# Side-chain swaps in an antibody Fv against a Bradyrhizobium DUF7660 protein

The starting design was an antibody Fv modelled against a helical face and neighboring loops of a DUF7660 domain-containing protein from Bradyrhizobium. All structures and binding outcomes described here were computed, not measured.

Target: MGADMSHRLIDAAPSNASELSAYVESLREHLLAHPEEWEQVTLDQYLEAFAAVLRDHQGPSSLGQSRLLDGHERESMPYAVLARLLHAASIYE

Starting design: VH: QVQLQQSGPEVVKPGASVKMSCKASGYTFSRREMHWVRQKPGQGLDWIGYIFPFVDLSDYDEKFKGKATLTSDTSTSTAYMELSSLRSEDTAVYYCARKGPNKGGGRQFAYWGQGTLVTVSS VL: DIVMTQSPDSLAVSLGERVTMNCKSSQSLYDSKDKKNDLAWYQQKPGQSPKLLIYWASTRQSGVPDRFSGSGSGTDFTLTISSVQAEDVAVYYCQQSYDGFTFGGGTKLEIK

Structure prediction before any mutation:
């Protein structure tokens, strides 16, 4: 049960805002069902972790983005990458 | 305590590929990025890239795209780097490294493997 | 890309002397969110892997002797060894982590 929900989060690859919205709902459901798998369980903790994971994953990637957070940003982040970072924020740091 | 144990030295011919390993212990392997750094003989340090197993993300410095491929095996707590189409200028020590937490390392490379020497010779 | 420049390339000093070495970045390393400079110093002794000495420009990593200190902000940073000992023979690297990871070219310290 818990492993099945985690596999869905790992395997998902949203490609638009609607699919990302569904992904975020799945992430919320995972928190409610398996809070013990989360290190960041308050909104404050989660937002801090999400800011950190975004900052740490703004490398010179060829995935359509070079930088996320400064004046050198040339492209948007793919939805699938954003989904992975939203998931990672649950345990980051 | 966090420990990173790398595979032994490799001697290979030009054009070959090599795959080296970095076995981690002392933390939950999948929940932290593993970084790789190259040091050519007598030279400084070049960041290669990272792999983040928890969400299966990886990224590379531009000059290593197409040269290096990062993978991992969470069941064995091991990160891998494969270098392809090797040339004499790829002769170097290759390190795996992990960042420390915000406290006690300032999110800098606080943990290093012992390095893997790759020698590319004709 | 942020370029890191270290000076001097090498220096030789007598035991007990005070040593300073410099690191300059092509743009500011100050992160306003954390109110810290994303600058680290590493020591690499012959035949060994790098060892983290200083992070946030001036914070000493646990286990690093008091004779090592870092200073500076923005684009100009300094590593100081107040009284050089024989075991300090190494190459010292600065590294930015503000945008990606870039190391300086290193400063080699020798005992004359």
């Amino acid at each position: 049960m818990g492993a099945d929900m985690s596999h869905r989060l790992i395997d998902a690859a949203p490609s638009n805002a609607s699919e990302l919205s569904a992904y975020v709902e799945s992430l919320r459901e995972h928190l409610l069902a398996h809070p013990e798998e989360w290190e960041q369980v308050t909104l404050d903790q989660y937002l801090e972790a999400f800011a950190a994971v975004l900052r740490d994953h703004q490398g010179p990637s060829s995935l359509g983005q070079s930088r996320l957070l400064d004046g050198h940003e040339r492209e948007s982040m793919p939805y699938a990458v954003l989904a992975r970072l939203l998931h990672a924020a649950s345990i980051y740091e | 305590q966090v420990q990173l144990q790398q595979s032994g030295p490799e001697v290979v011919k030009p054009g070959a590929s090599v795959k080296m390993s970095c076995k981690a212990s002392g933390y939950t392997f999948s929940r932290r990025e593993m970084h790789w750094v190259r040091q050519k003989p007598g030279q400084g340090l070049d960041w290669i890239g990272y792999i983040f197993p928890f969400v299966d993300l990886s990224d590379y410095d531009e000059k290593f795209k197409g040269k290096a491929t990062l993978t991992s095996d969470t069941s064995t707590s091991t990160a891998y780097m494969e270098l392809s189409s090797l040339r004499s200028e790829d002769t170097a020590v290759y390190y795996c490294a992990r960042k420390g937490p915000n406290k006690g390392g300032g999110r800098q490379f606080a943990y290093w493997g012992q390095g893997t020497l790759v020698t590319v010779s004709s | 890309d942020i370029v890191m420049t270290q000076s001097p390339d090498s220096l030789a000093v007598s035991l007990g002397e005070r040593v300073t070495m410099n690191c300059k970045s092509s743009q500011s390393l100050y992160d306003s969110k954390d109110k810290k400079n994303d600058l680290a110093w590493y020591q690499q002794k012959p035949g060994q892997s790098p060892k983290l000495l200083i992070y946030w420009a001036s914070t000493r990593q646990s286990g690093v002797p008091d004779r090592f200190s870092g200073s500076g902000s923005g684009t100009d940073f300094t590593l100081t060894i107040s009284s050089v000992q024989a075991e300090d023979v190494a190459v010292y690297y600065c590294q930015q982590s503000y945008d990606g990871f870039t190391f300086g070219g290193g400063t080699k310290l020798e005992i004359k």

With each chain numbered sequentially, heavy F52, F54 and V55 in CDR-H2 covered the target around A88, and heavy E33, Y50 and F52 met target H57. Heavy K99 and R107 paired with target D56, while light D31, D34 and D38 paired with target R55. Each step was compared with the reference, the best design up to that point.

## Heavy R31H/N102R and light K33F/D99Y

These swaps were predicted to be advantageous and were carried forward. In CDR-H1, heavy H31 replaced a salt bridge to target E39 with a hydrogen bond and still lay against target I91. As the pose shifted, heavy R102 in CDR-H3 bridged to target E48, and light F33 in CDR-L1 covered target A51, A52 and R55, where lysine had made no lasting contact. Light Y99 in CDR-L3 only grazed the target. The added charge pairing and nonpolar packing may both have helped.

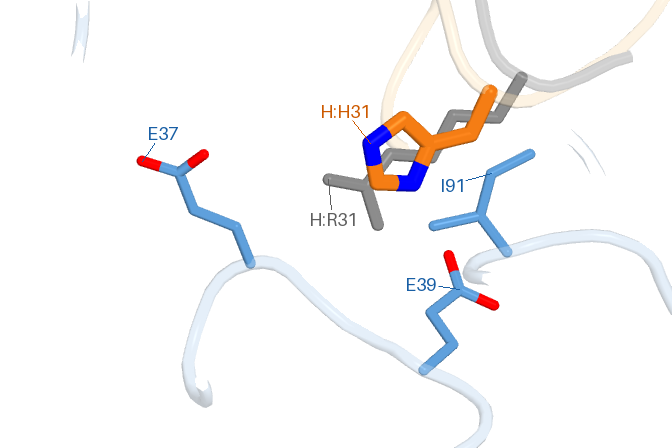
Heavy R31H near target E37, E39 and I91, with the old side chain gray, the new one orange and target residues blue. The close-ups each come from a single predicted structure, whose polar contacts are dashed; only those that persist from model to model count as bonds in the text.

## Heavy F54N/V55D/R107Y and light Y99N

This variant came out far behind in the prediction, and no reliable pose emerged. It put polar groups where heavy F54 and V55 had covered target H87 and A88, and removed the charge pairing heavy R107 with target D56. Either could have mattered.

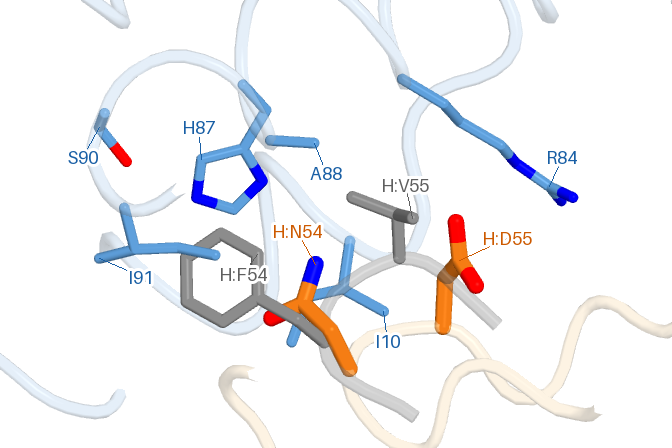
Heavy F54N/V55D laid onto the earlier pose, near target R84, H87, A88 and I91.

## Heavy F54I/R102N and light Y98F/Y99T

The design was predicted to bind more weakly. Heavy I54 kept target I91 but lost H87 and A88, and heavy N102 could not form the salt bridge to target E48. The light-chain tyrosines had made only glancing contacts.

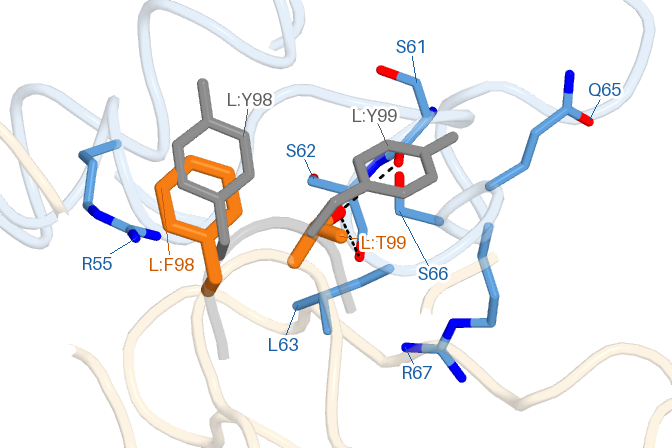
Light Y98F/Y99T near target R55, S61, L63 and R67.

## Heavy R32S/F54V and light D31E

This combination was computed to be strongly unfavorable. Heavy S32 lost the arginine's bridges to target E39 and E93, and the smaller heavy V54 reached only target I91. In the shifted pose, light E31 touched target R55 without a salt bridge, despite keeping its charge.

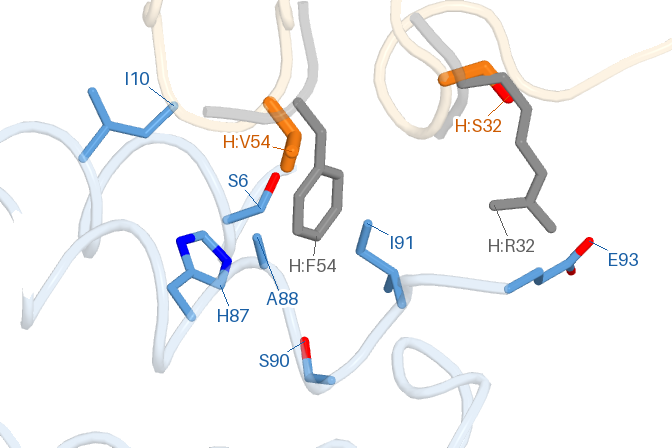
Heavy R32S/F54V near target H87, A88, I91 and E93.

## Light D31I

This single swap was predicted to be damaging. Isoleucine could not reproduce the aspartate's salt bridge with target R55, and the pose moved. Together with the preceding step, this suggested that the position needed both negative charge and suitable geometry.

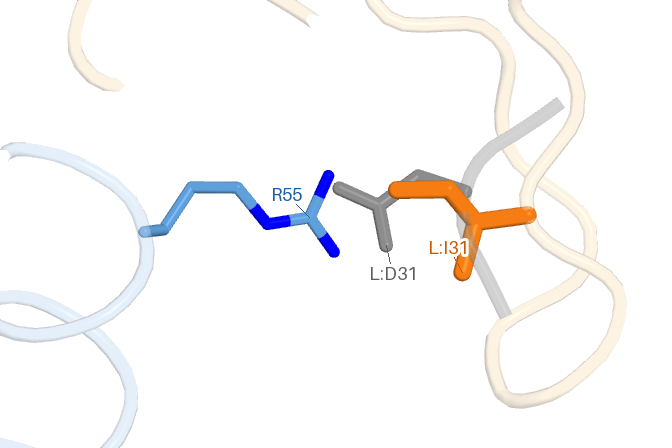
Light D31I beside target R55, with the old binder laid onto the new pose.

## Heavy D59E

The longer acid in CDR-H2 was predicted to be neutral and was not kept. Aspartate had brushed target L63, G64 and Q65, whereas glutamate rested on target P60 and S61 and hydrogen-bonded to the latter's backbone. The extra contact brought no evident gain.

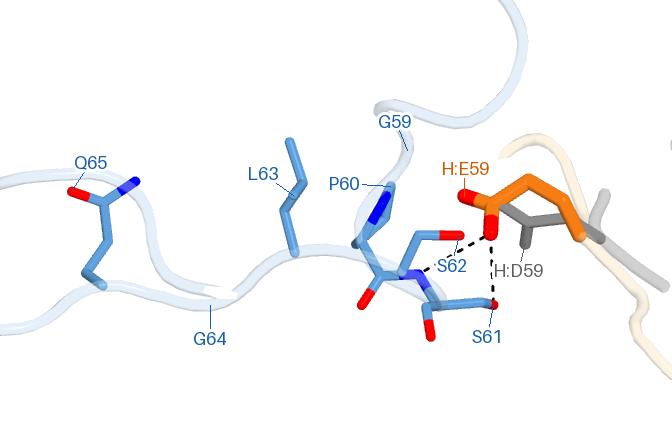
Heavy D59E along the target loop from G59 to Q65.

## Heavy E33L/F54K and light G100L/F101Y

The variant came out behind in the prediction. Heavy L33 touched target H57 but could not hydrogen-bond to it as glutamate had, and heavy K54 retained only target I91 in the shifted pose. The CDR-L3 swaps made little or no contact.

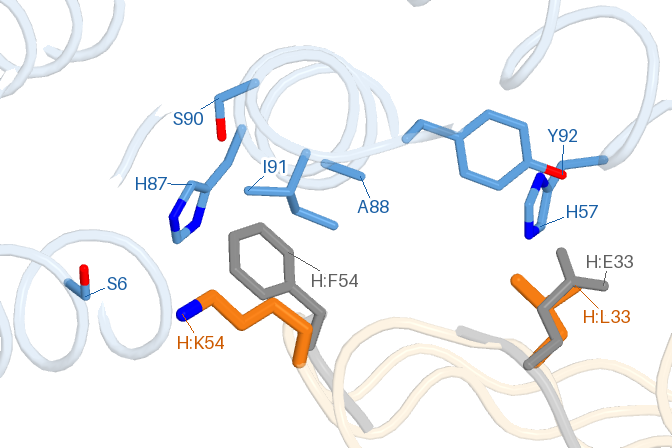
Heavy E33L/F54K near target H57, H87, A88 and I91.

## Heavy V55Q/L57W/P101H

These swaps were predicted to be tolerated, leaving the reference unchanged. Heavy Q55 traded valine's packing on target H87 and A88 for hydrogen bonds to target R84 and H87. Heavy W57 extended leucine's contact with target R84 to V53 and H57, and heavy H101, like proline, lay against target E93. Gains and losses may have balanced.

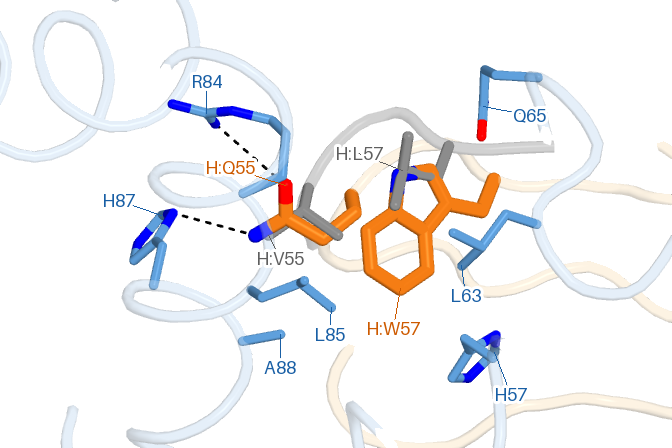
Heavy V55Q/L57W near target H57, R84, H87 and A88.

## Heavy E33D

With this swap alone, the design was predicted to bind more tightly and became the reference. Aspartate preserved the hydrogen bond to target H57 and also packed against it. The shorter side chain perhaps allowed a closer fit, although the pose shifted and contacts elsewhere were both gained and lost.

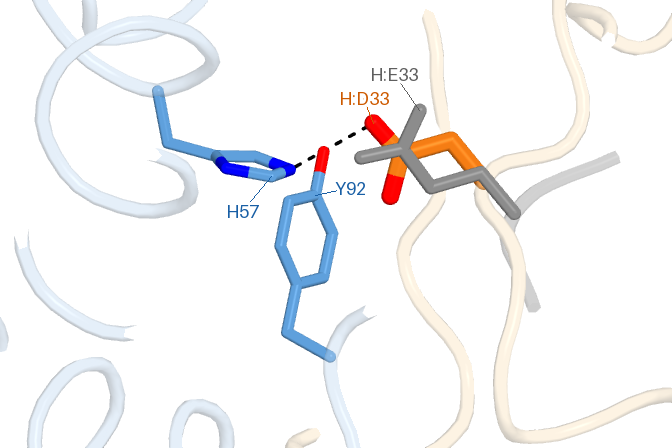
Heavy E33D beside target H57 and Y92.

## Heavy F54H/L57I/D59N/R102K

The set was predicted to be severely deleterious. Heavy H54 kept target H87 and A88 but lost I91. Heavy I57 and N59 moved to target L68 and R67, and heavy K102 retained only its bridge to target E48. The altered pose also broke the bridges from heavy R107 to target D56 and light D38 to target R55, plausibly a large part of the cost.

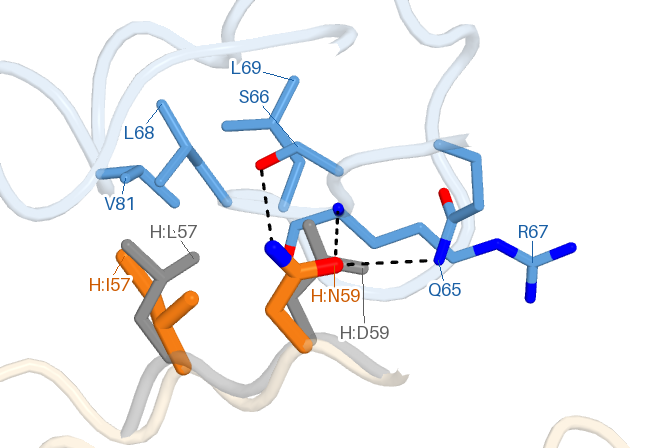
Heavy L57I/D59N near target R67 and L68, with the old binder laid onto the new pose.

## Heavy Y50R/F52R and light Y98N

Binding was predicted to be much weaker. Both heavy-chain rings had packed on target H57, with heavy F52 also covering target A88 and Y92. Heavy R52 kept only target H57, and heavy D33 lost that residue as the pose changed. Light N98 gave up a backbone hydrogen bond to target R55. Charged side chains probably suited this partly nonpolar surface less well than rings.

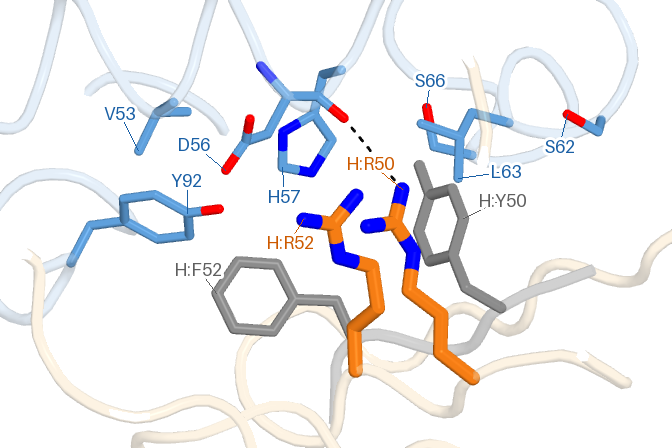
Heavy Y50R/F52R near target V53, D56, H57 and Y92.

## Heavy K99R/P101R and light G100L

The three swaps were predicted to be beneficial and were retained. Heavy R99 preserved lysine's bridge to target D56, while heavy R101 and light L100 newly skimmed target E93 and G59–P60, respectively. Heavy F52 gained target V53, but heavy R102 lost its contacts, including target E48. These changes did not clearly explain the improvement.

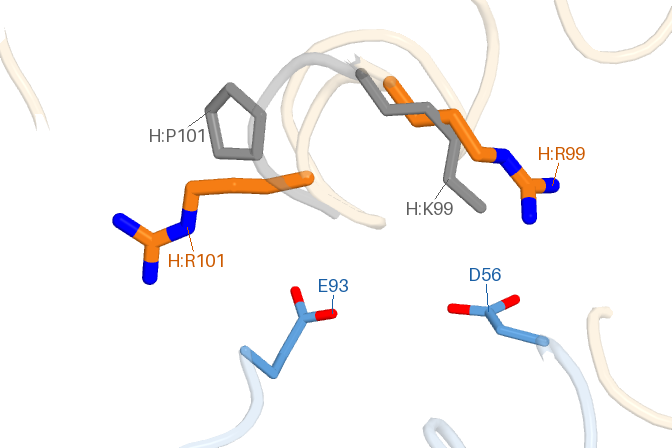
Heavy K99R/P101R near target D56 and E93.

## Heavy T28I/R32Y and light N37Y

This step was predicted to be neutral and was set aside. Heavy R32 was by now peripheral, and tyrosine likewise just brushed target E93. Heavy I28 grazed target E39, and light Y37 made no stable contact. Heavy R99 exchanged target D56 for Y92 and E93 without apparent penalty.

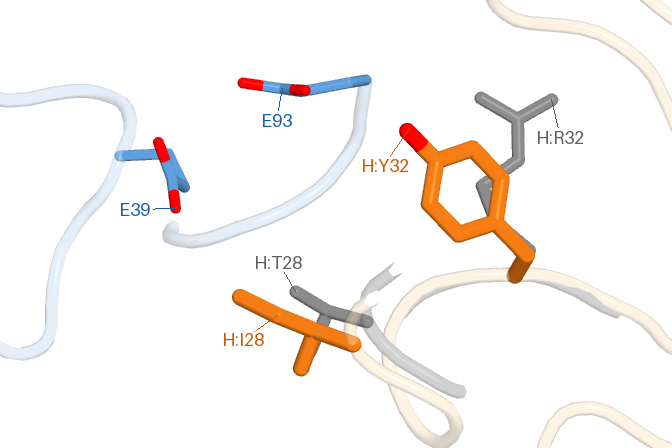
Heavy T28I/R32Y near target E39 and E93.

## Heavy R32S/D59N/R102G and light S97T

The computed effect was markedly unfavorable. Heavy N59 lost the hydrogen bonds that aspartate now made to target S61, bonding instead to the backbone of target Q58. Heavy H31 also lost its bond to target E39. The other swapped residues had made little or no contact, though removing the arginines may have weakened attraction to nearby target acids.

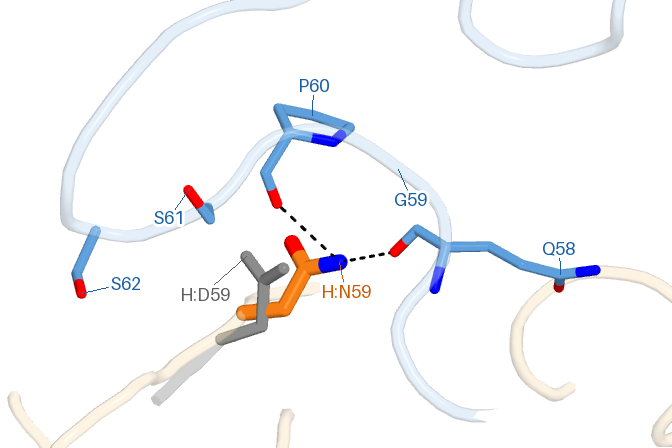
Heavy D59N beside target Q58, G59, P60 and S61.

## Heavy D33L/F52L/F54K

These swaps were predicted to be highly damaging. Heavy L33 and L52 both left target H57, and the latter also gave up target V53, A88 and Y92. Heavy K54 found a salt bridge with target E37 in the shifted pose, but this apparently could not offset the lost hydrogen bonding and aromatic packing.

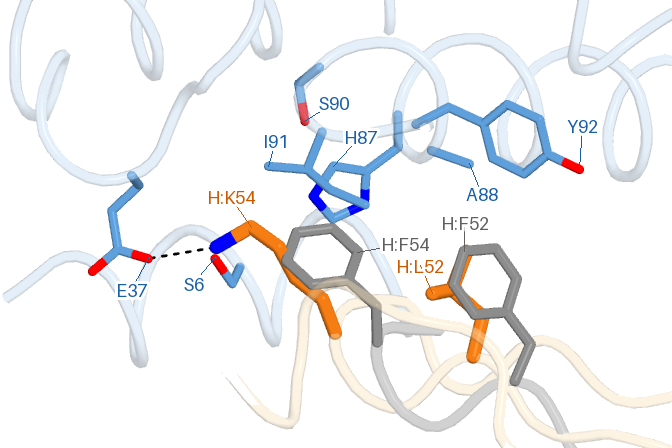
Heavy F52L/F54K near target E37, A88, I91 and Y92.

## Heavy Y50T/F54N/R101Y

The prediction placed this variant far behind. Heavy T50 no longer reached target H57, which heavy D33 also lost, and heavy N54 only grazed the patch phenylalanine had covered. Heavy Y101 packed on target E93, seemingly too little compensation for the missing CDR-H2 rings.

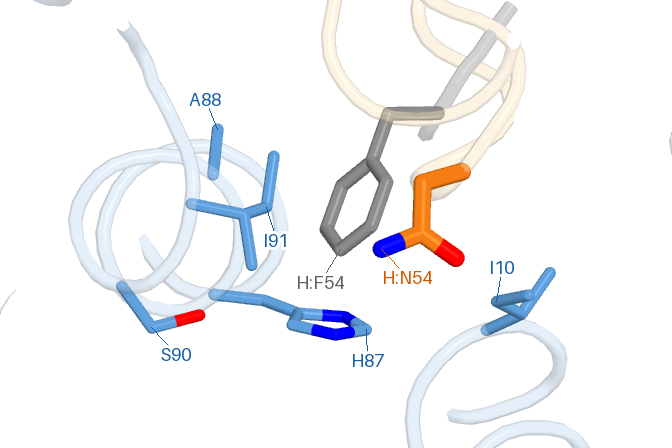
Heavy F54N near target H87, A88 and I91.

## Heavy R32Y/F54K/G105T/Q108A

The combination was predicted to be tolerated, so the reference stood. Heavy K54 this time lay along target H87 and I91, while heavy V55 took up target A88. Heavy Y32 settled against target E93, and neither CDR-H3 swap made lasting contact. Lysine's aliphatic stem could perhaps stand in for the ring when heavy D33 and F52 were intact.

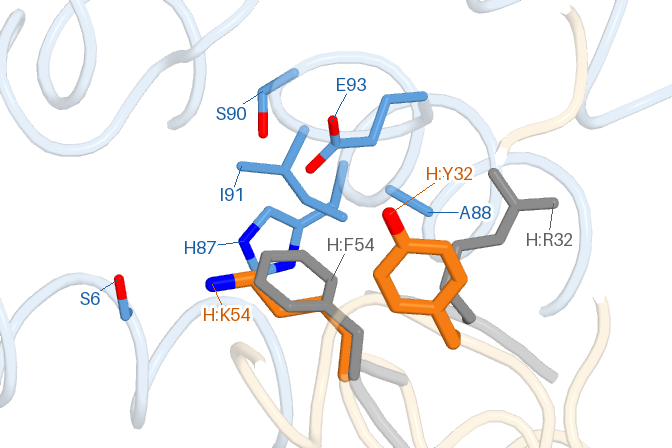
Heavy R32Y/F54K near target H87, I91 and E93.

## The final design and the target's preferences

The best design carried heavy R31H/E33D/K99R/P101R/N102R and light K33F/D99Y/G100L. It came out far ahead of the start in the prediction, with a moderately confident interface.

Final design: VH: QVQLQQSGPEVVKPGASVKMSCKASGYTFSHRDMHWVRQKPGQGLDWIGYIFPFVDLSDYDEKFKGKATLTSDTSTSTAYMELSSLRSEDTAVYYCARRGRRKGGGRQFAYWGQGTLVTVSS VL: DIVMTQSPDSLAVSLGERVTMNCKSSQSLYDSFDKKNDLAWYQQKPGQSPKLLIYWASTRQSGVPDRFSGSGSGTDFTLTISSVQAEDVAVYYCQQSYYLFTFGGGTKLEIK

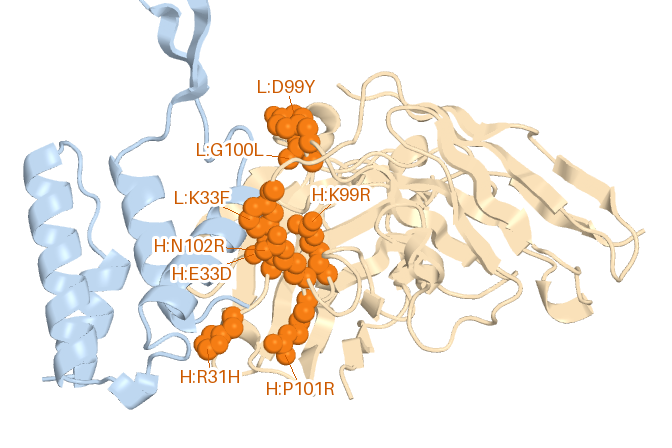
The final complex, with the target pale blue, the binder pale orange and side chains differing from the start as orange spheres.

The predictions favored a short acid at heavy 33 against target H57, and aspartate at light 31 against target R55. These were the clearest preferences, because single swaps tested both positions.

Evidence from combined swaps favored aromatic rings at heavy 50 and 52 around target H57, and phenylalanine at heavy 54 over target H87, A88 and I91, although lysine there was tolerated in one setting. The best design also kept arginines at heavy 99 and 107 for target D56, an acid at heavy 59 for target S61, light D38 for target R55, and light F33 over target A51 and A52.

The predictions argued against shrinking the CDR-H2 rings, replacing the acids at heavy 33, heavy 59 or light 31 with uncharged residues, and trading the central contacts for new salt bridges at the rim.